Mutations in a minibinder against the ADP-ribose pyrophosphatase YjhB

The binder covered a patch of YjhB, a NUDIX-family ADP-ribose pyrophosphatase from Bacillales, made up of one face of a helix, neighboring strands and nearby loops. This surface mixed glutamates and an arginine with histidines, glycines and a few aliphatic side chains. All structures and binding effects described here were computed, and none was tested experimentally.

Target sequence: MGYVENLRRLVGKETVILVGALVIAENDEGRILLQERTNPPGSWSFPGGLMELGETAEETAVRETLEETGLHAGGLHLFNVYSGEDTFVIAPNGDPFYCVIVAYTADHLEGTIQPDPNESASVAFLDPSALPETIVDGQQAVMKEYLRSRHSIDT

Starting binder sequence: MEYFDFDFDDYDFDGMTAEEFVYIVRQFFGSLRAMRRDGASLEELAELRAQYREFEARYLAARA

This is the structural model for those sequences.
Amino acid sequence: MGYVENLRRLVGKETVILVGALVIAENDEGRILLQERTNPPGSWSFPGGLMELGETAEETAVRETLEETGLHAGGLHLFNVYSGEDTFVIAPNGDPFYCVIVAYTADHLEGTIQPDPNESASVAFLDPSALPETIVDGQQAVMKEYLRSRHSIDT
Amino acid sequence: MEYFDFDFDDYDFDGMTAEEFVYIVRQFFGSLRAMRRDGASLEELAELRAQYREFEARYLAARA
């Protein structure tokens, strides 16, 4: 039984703070790796997930990306940390929490896309000029800030 | 054998496929989880992580 499930057994429906980590990665064409969630369908997110006990945030980012997309993300660099009111989430099972999000960029992706059908409806490299309107709650700020940082680097 | 052990003498990094690399990374994460469950020391966990970092670095360097 994982940390989040065990914590929930102990606290019931109390709102808690959890820590998640995610990966921002591009292919050679400048398209961003995203996954379409199965629940709710049509919702897109960066690959990532919640930390387990004893993991580093980098380990969480790599592990969750691998599980959800089949890809290994390497050469991680801390991009930013997001917290506060905008990170409030109600999990599909109704469990409420605020997520502290540790966002990494990855220099390298290895492997072939193999979505986990239990977590992802699809995995794709999406054009930053044509991104889906529905990024999951708490990650819209990550995308906005990342796209802004890309424009600052172009020169 | 409950825990994965990196065998650097047996790896052909130049010929390793991405599929083989990913398989080994999955074994690393499985072993890390099992070691934590079994109460491994911080030093034991740090050693496995250091081996993973070296493995990853050598694989990526072979692709550069």
């Amino acid at each position: 039984m994982g940390y989040v499930e065990n914590l929930r057994r102990l606290v019931g429906k109390e709102t808690v703070i959890l820590v998640g980590a995610l990966v921002i990665a591009e292919n050679d064409e400048g398209r961003i790796l995203l996954q379409e969630r199965t629940n709710p369908p049509g919702s897109w997110s960066f690959p990532g997930g919640l930390m387990e006990l004893g993991e580093t945030a980098e380990e969480t980012a790599v592990r969750e990306t691998l599980e959800e997309t089949g890809l290994h993300a390497g050469g991680l660099h801390l991009f930013n940390v997001y917290s506060g009111e905008d990170t409030f989430v109600i999990a599909p099972n109704g469990d409420p929490f605020y997520c502290v999000i540790v966002a990494y960029t990855a220099d390298h992706l290895e492997g072939t896309i193999q979505p986990d059908p239990n977590e992802s409806a699809s995995v794709a490299f999406l054009d930053p000029s044509a991104l889906p309107e529905t990024i999951v709650d708490g990650q819209q700020a990550v995308m906005k800030e990342y796209l802004r940082s890309r424009h600052s680097i172009d020169t | 054998m409950e825990y994965f052990d990196f065998d650097f003498d047996d790896y052909d990094f130049d010929g390793m496929t991405a599929e083989e690399f990913v398989y080994i990374v999955r074994q690393f994460f499985g072993s890390l989880r099992a070691m934590r469950r079994d109460g491994a020391s911080l030093e034991e966990l740090a050693e496995l992580r250091a081996q993973y970092r070296e493995f990853e670095a050598r694989y990526l360097a072979a692709r550069a």

The 64-residue binder met the target with two helices. On the first, binder F21 lay against target H72 and E110, V25 against H72, R26 against L66, and F29 across E59, V62 and R63. Binder R33 paired with target E67, and R36 reached G54, E55 and E59. On the second helix, binder R49 engaged target G54 and E59, Y52 and E56 met H72, and Y59 and L60 covered the area around E110.

1. The first design combined F29E and E56L. In the starting binder, F29 on the first helix rested on target E59, V62 and R63, while E56 on the second hydrogen-bonded to target H72. Predicted engagement of the target by this variant waned sharply, and the starting design remained the current lead. The variant could not be placed reliably on the target. Exchanging an aromatic ring for a carboxylate beside target E59 plausibly cost packing and added repulsion, although this design alone could not separate the two mutations.

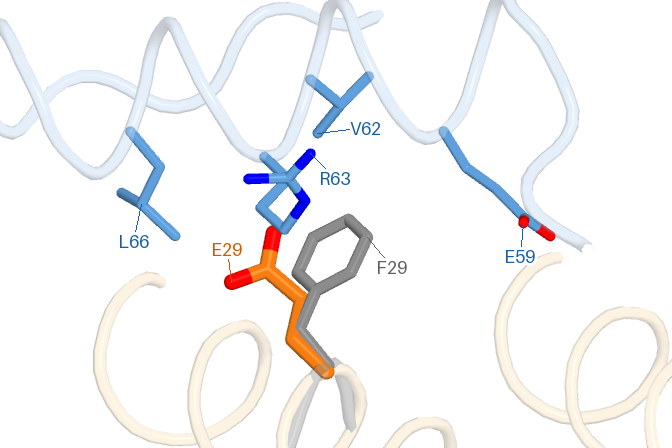
F29E, overlaid on the earlier design's pose near target E59, V62, R63 and L66, with the old side chain gray, the new one orange and target residues blue. Here and below, any dashes link polar atoms that lie close in one sampled model; a bond that most other predictions lack is treated as absent in the text.

2. R36M changed a first-helix arginine that hydrogen-bonded to the backbone of target G54, lay against G54 and E55, and formed a salt bridge with E59. With the current lead as reference, predicted affinity for the target increased, and R36M was carried forward. The methionine kept only the packing against G54, so the contacts did not readily explain the gain. Possibly a flexible, uncharged side chain was cheaper to bury against this loop, especially as binder R49 already offered polar partners to G54 and E59.

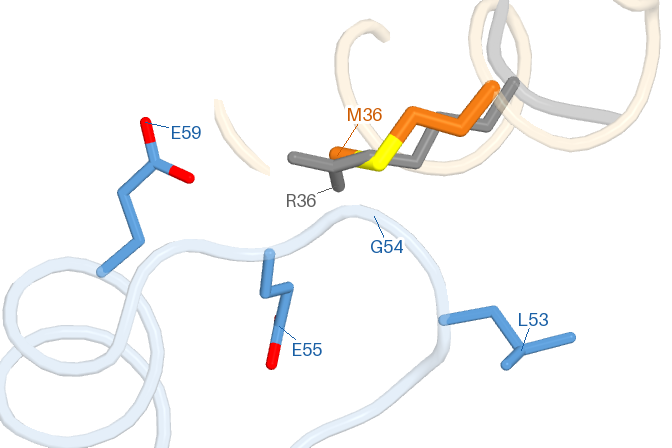
R36M beside target L53, G54, E55 and E59.

3. E56Q replaced the second-helix glutamate, which both touched and hydrogen-bonded to target H72, with its neutral amide counterpart. The model indicated essentially unaltered binding, and the current lead was kept. Q56 still lay against H72 but made no hydrogen bond to it, suggesting that neither that bond nor the negative charge was essential here.

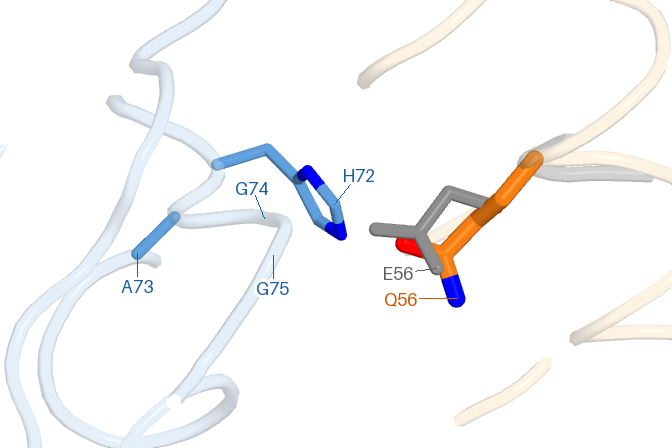
E56Q beside target H72, A73, G74 and G75.

4. M36R restored the first-helix arginine in place of the methionine that touched target G54, and L48A shortened a second-helix leucine with no persistent target contact. Modeled engagement of the target fell steeply, and neither mutation was kept. R36 now hydrogen-bonded to the backbone of target L53 and paired with E55, unlike its original arrangement. A48 stayed off the target, and binder F29 gained contact with target L66. Because the loss exceeded the earlier gain from R36M, L48A probably contributed, perhaps by loosening the packing between the binder's helices.

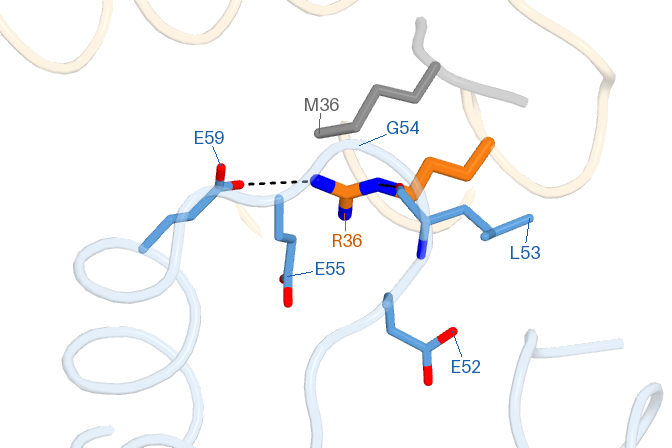
M36R near target L53, G54, E55 and E59.

5. R26V put a short, branched residue in place of the first-helix arginine that leaned on target L66. Relative to the current lead, computed affinity decreased, and the mutation was dropped. V26 still touched L66, so no lost partner accounted for the result. The long aliphatic stem of arginine may have covered the leucine better, and valine is also generally less favorable in a helix.

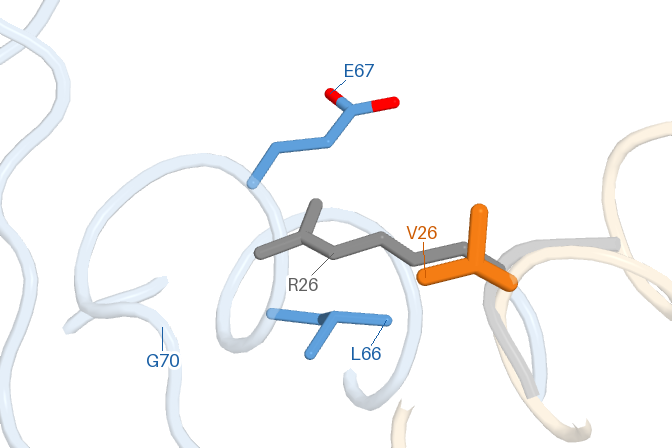
R26V near target L66, E67 and G70.

6. A18I and L32K were made together on the first helix, where A18 only grazed target G111 and L32 rested against target E59. The model returned severely impaired binding, and the current lead stood. No dependable bound arrangement emerged. Lysine might in principle have paired with E59, but it also put a charge where leucine had supplied nonpolar packing, and the larger isoleucine could have crowded the loop at G111. Either mutation could have been responsible.

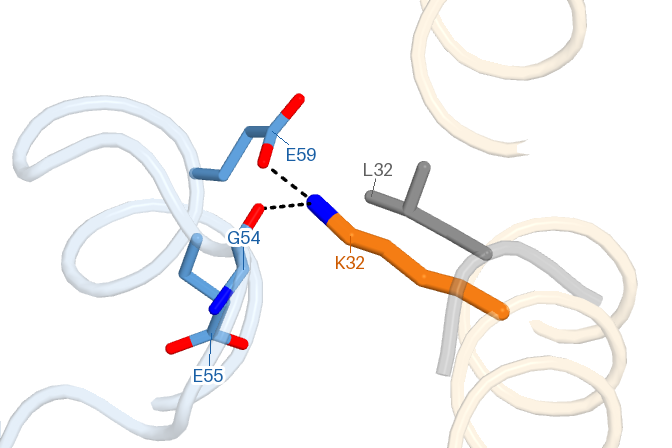
L32K near target G54, E55 and E59.

7. E56L was next made alone, replacing the second-helix glutamate that contacted and hydrogen-bonded to target H72. Predicted engagement of the target weakened, and E56 was retained. Leucine lay against H72 without a hydrogen bond, just as glutamine had at no apparent cost, so the position seemed to prefer a polar side chain more than it needed that bond. The loss was milder than in design 1, suggesting that F29E had added damage there, although the two backgrounds differed at position 36.

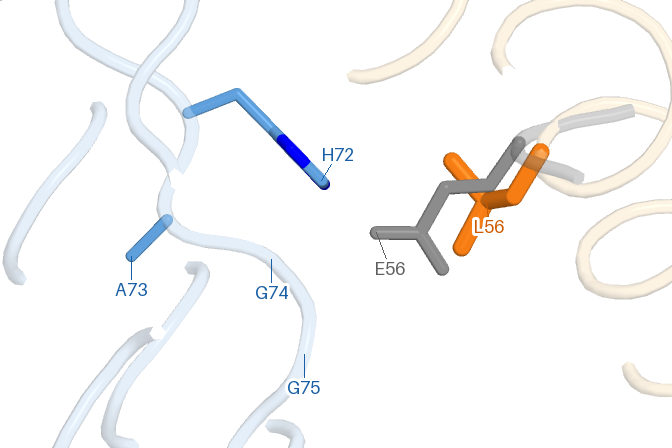
E56L beside target H72, A73, G74 and G75.

8. V25E introduced a carboxylate at the first-helix valine that sat against target H72. Compared with the current lead, expected affinity decreased greatly, and the mutation was set aside. E25 touched target L66 and H72 and hydrogen-bonded to the histidine, while binder F21 lost its contact with target E110. The new bond probably could not repay the cost of stripping water from a charge at a largely nonpolar spot and disturbing the neighboring ring.

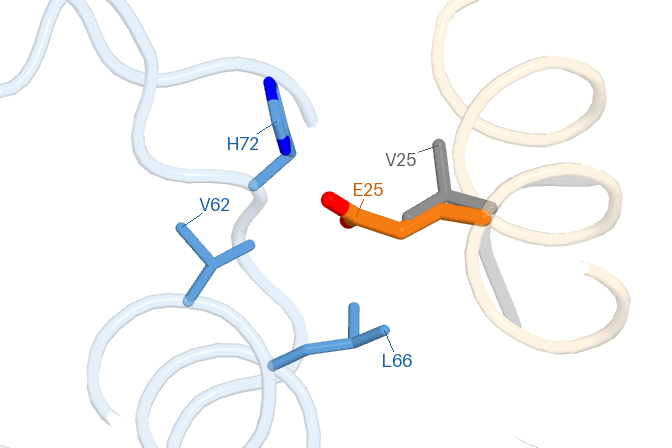
V25E among target V62, L66 and H72.

9. F21Y and V22W enlarged adjacent first-helix residues. F21 had packed against target H72 and E110, whereas V22 only brushed L66, G70, H72, E110 and G111. Modeled binding was greatly impaired, and the current lead was unchanged. The complex was too uncertain for new contacts to be read. Tryptophan may have been too bulky for the space, or the tyrosine hydroxyl may have been buried without a partner, but the two effects were not separated.

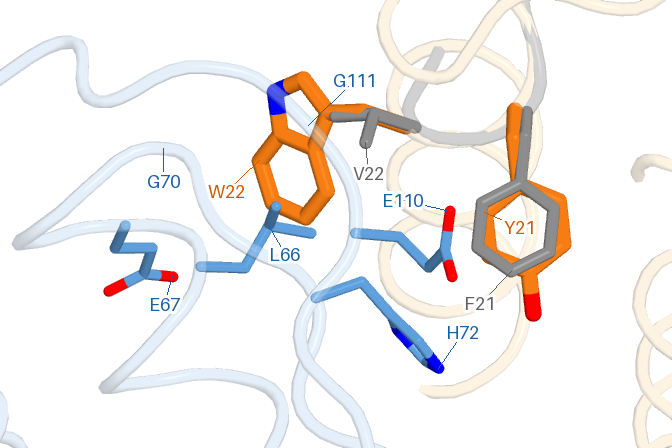
F21Y and V22W, overlaid on the earlier design's pose near target L66, G70, H72, E110 and G111.

10. R49L and E56K altered the second helix. R49 had hydrogen-bonded to the backbone of target G54 and lain along E59 in a salt bridge, and E56 had hydrogen-bonded to target H72. Computed engagement of the target dropped sharply, so both mutations were discarded. The model found no trustworthy placement for the binder. Leucine could not reproduce the arginine's polar bonds, which was a plausible cause, but the charge reversal at position 56 might have mattered as well.

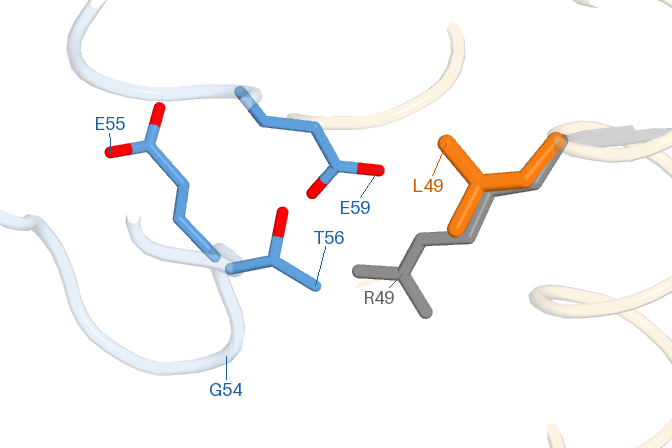
R49L, overlaid on the earlier design's pose near target G54, E55, T56 and E59.

11. L32Y placed an aromatic ring at the first-helix leucine that contacted target E59. Predicted affinity fell far below that of the current lead, and L32 stayed. No well-defined complex was obtained. As a single mutation, this showed that position 32 was sensitive in its own right, probably because the site accommodated a compact nonpolar side chain better than a longer one with a polar tip. That reading also fitted the design containing L32K.

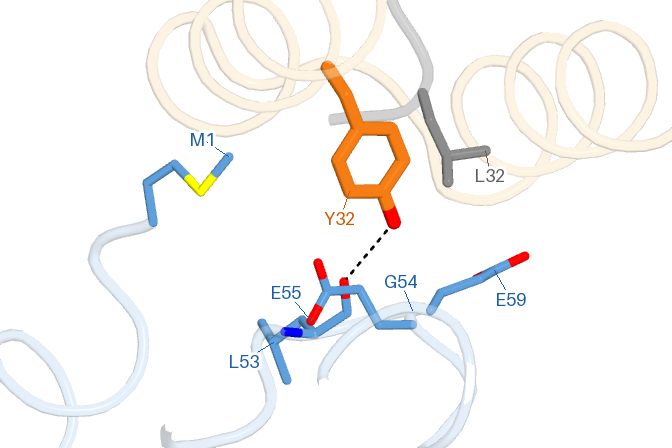
L32Y near target L53, G54, E55 and E59.

12. R26K and F29M were conservative changes on the first helix, where R26 touched target L66 and F29 spanned target E59, V62 and R63. The model reported impaired binding, and the pair was not adopted. K26 kept the contact with L66, but M29 reached only V62. The smaller footprint suggested that the broad phenyl ring covered this helix better than a flexible chain, though a contribution from R26K could not be excluded.

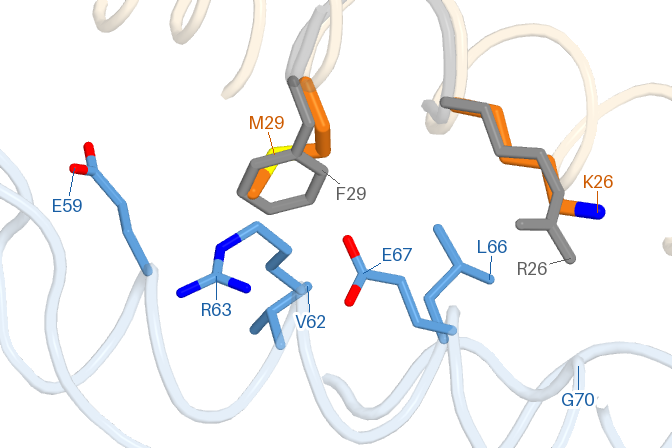
R26K and F29M near target E59, V62, R63 and L66.

13. R26M and M36I changed the first-helix residues lying against target L66 and G54, respectively. Predicted engagement of the target persisted at about the same level, and the current lead was retained. M26 and I36 each kept the same partner, while binder E56 lost its hydrogen bond to target H72. Unless opposing effects canceled, position 26 needed a long side chain more than a charge, and position 36 accepted another nonpolar residue. The apparently harmless loss of the hydrogen bond agreed with E56Q.

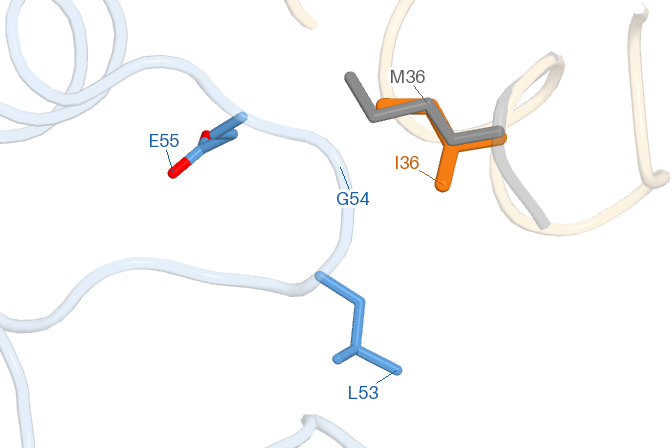
M36I beside target L53, G54 and E55.

14. V22K and R26K placed two lysines on the first helix. V22 had made only glancing contact around target G70 and H72, and R26 had rested on target L66. With the current lead as reference, modeled affinity decreased steeply, and neither lysine was kept. K22 packed against target L66 and G70 and hydrogen-bonded to Q114, while K26 scarcely reached L66. Target E110 lost both its packing with binder F21 and its hydrogen bond with binder Y59. The new contacts may have drawn the binder away from E110. R26K had also appeared in the milder loss of design 12, which cast suspicion on V22K without isolating it.

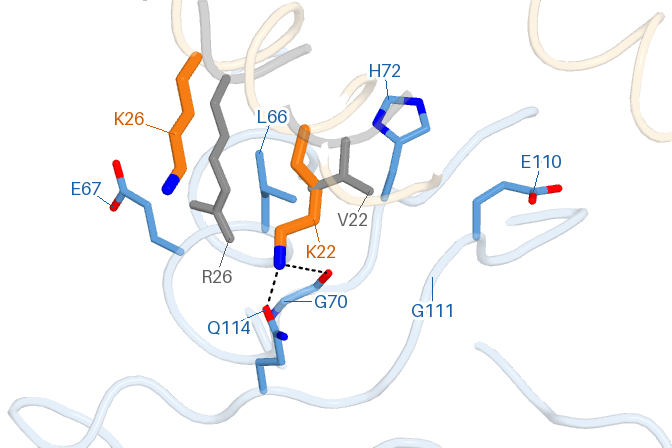
V22K and R26K near target L66, G70, H72, E110 and Q114.

15. Y52Q removed a second-helix ring that, in the current lead, only skimmed target V62 and H72. The model gave strongly impaired binding, and Y52 was kept. The binder's position on the target became uncertain. The tyrosine's slight contacts did not explain so large an effect, but its ring may have braced the binder's helices or supported neighboring interface residues.

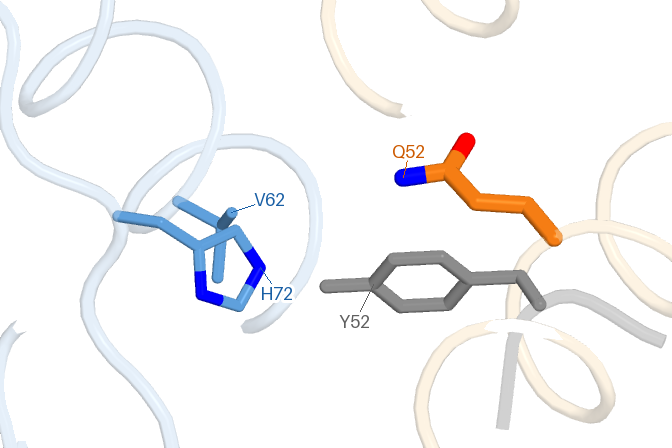
Y52Q near target V62 and H72.

16. V22I and R33A were combined on the first helix. V22 lightly touched target L66, G70, H72, E110 and G111, while R33 had no lasting target contact in the current lead. Predicted engagement of the target intensified, and this design became the current lead. I22 settled against H72, and A33 remained clear of the target. A slightly larger aliphatic residue may have filled a gap unsuited to tryptophan or lysine. Alanine also favors helices and removed a charge that had lain near target R63 in the starting design, so neither mutation could take sole credit.

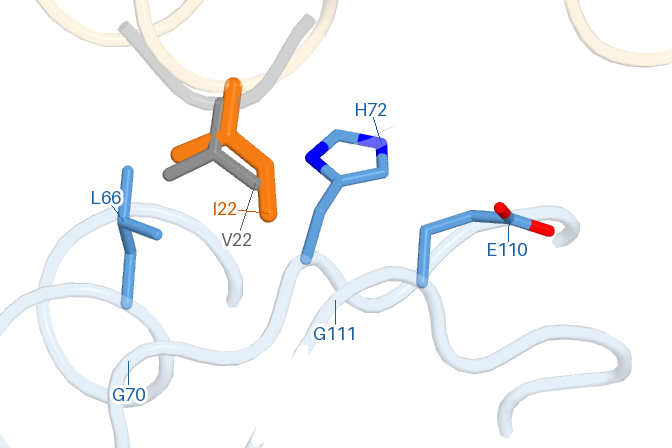
V22I among target L66, G70, H72, E110 and G111.

Design 16 was the best overall. It carried V22I, R33A and R36M, had a confidently modeled interface, and was predicted to bind far better than the starting design.

Final binder sequence: MEYFDFDFDDYDFDGMTAEEFIYIVRQFFGSLAAMMRDGASLEELAELRAQYREFEARYLAARA

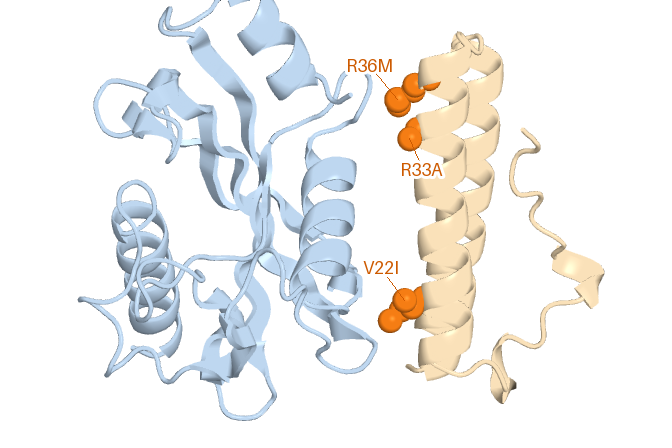
The whole final complex, with the target pale blue, the binder pale orange and the side chains changed by V22I, R33A and R36M as orange spheres.

Taken together, the predictions favored a largely nonpolar first-helix face with closely fitted side chains. Binder F21, I22 and V25 gathered around target H72, the ring of F29 covered target E59, V62 and R63, and leucine suited position 32 beside E59. Position 36 favored a nonpolar residue against target G54, either methionine or apparently isoleucine. Position 26 did best with a long side chain over target L66, such as arginine or apparently methionine.

On the second helix, the favored design kept R49 bonded to target G54 and E59, tyrosine at position 52, and glutamate at 56, where glutamine served about equally well. Binder Y59 and L60 covered target E110 but were never mutated. The predictions argued against charge at position 25, tyrosine at 32, valine at 26 and leucine at 56. Less certainly, because the mutations came in pairs, they disfavored charges at 22, 29 and 32, tryptophan at 22 and lysine at 56. They also cautioned against trimming Y52, and probably L48, however little those binder residues touched the target.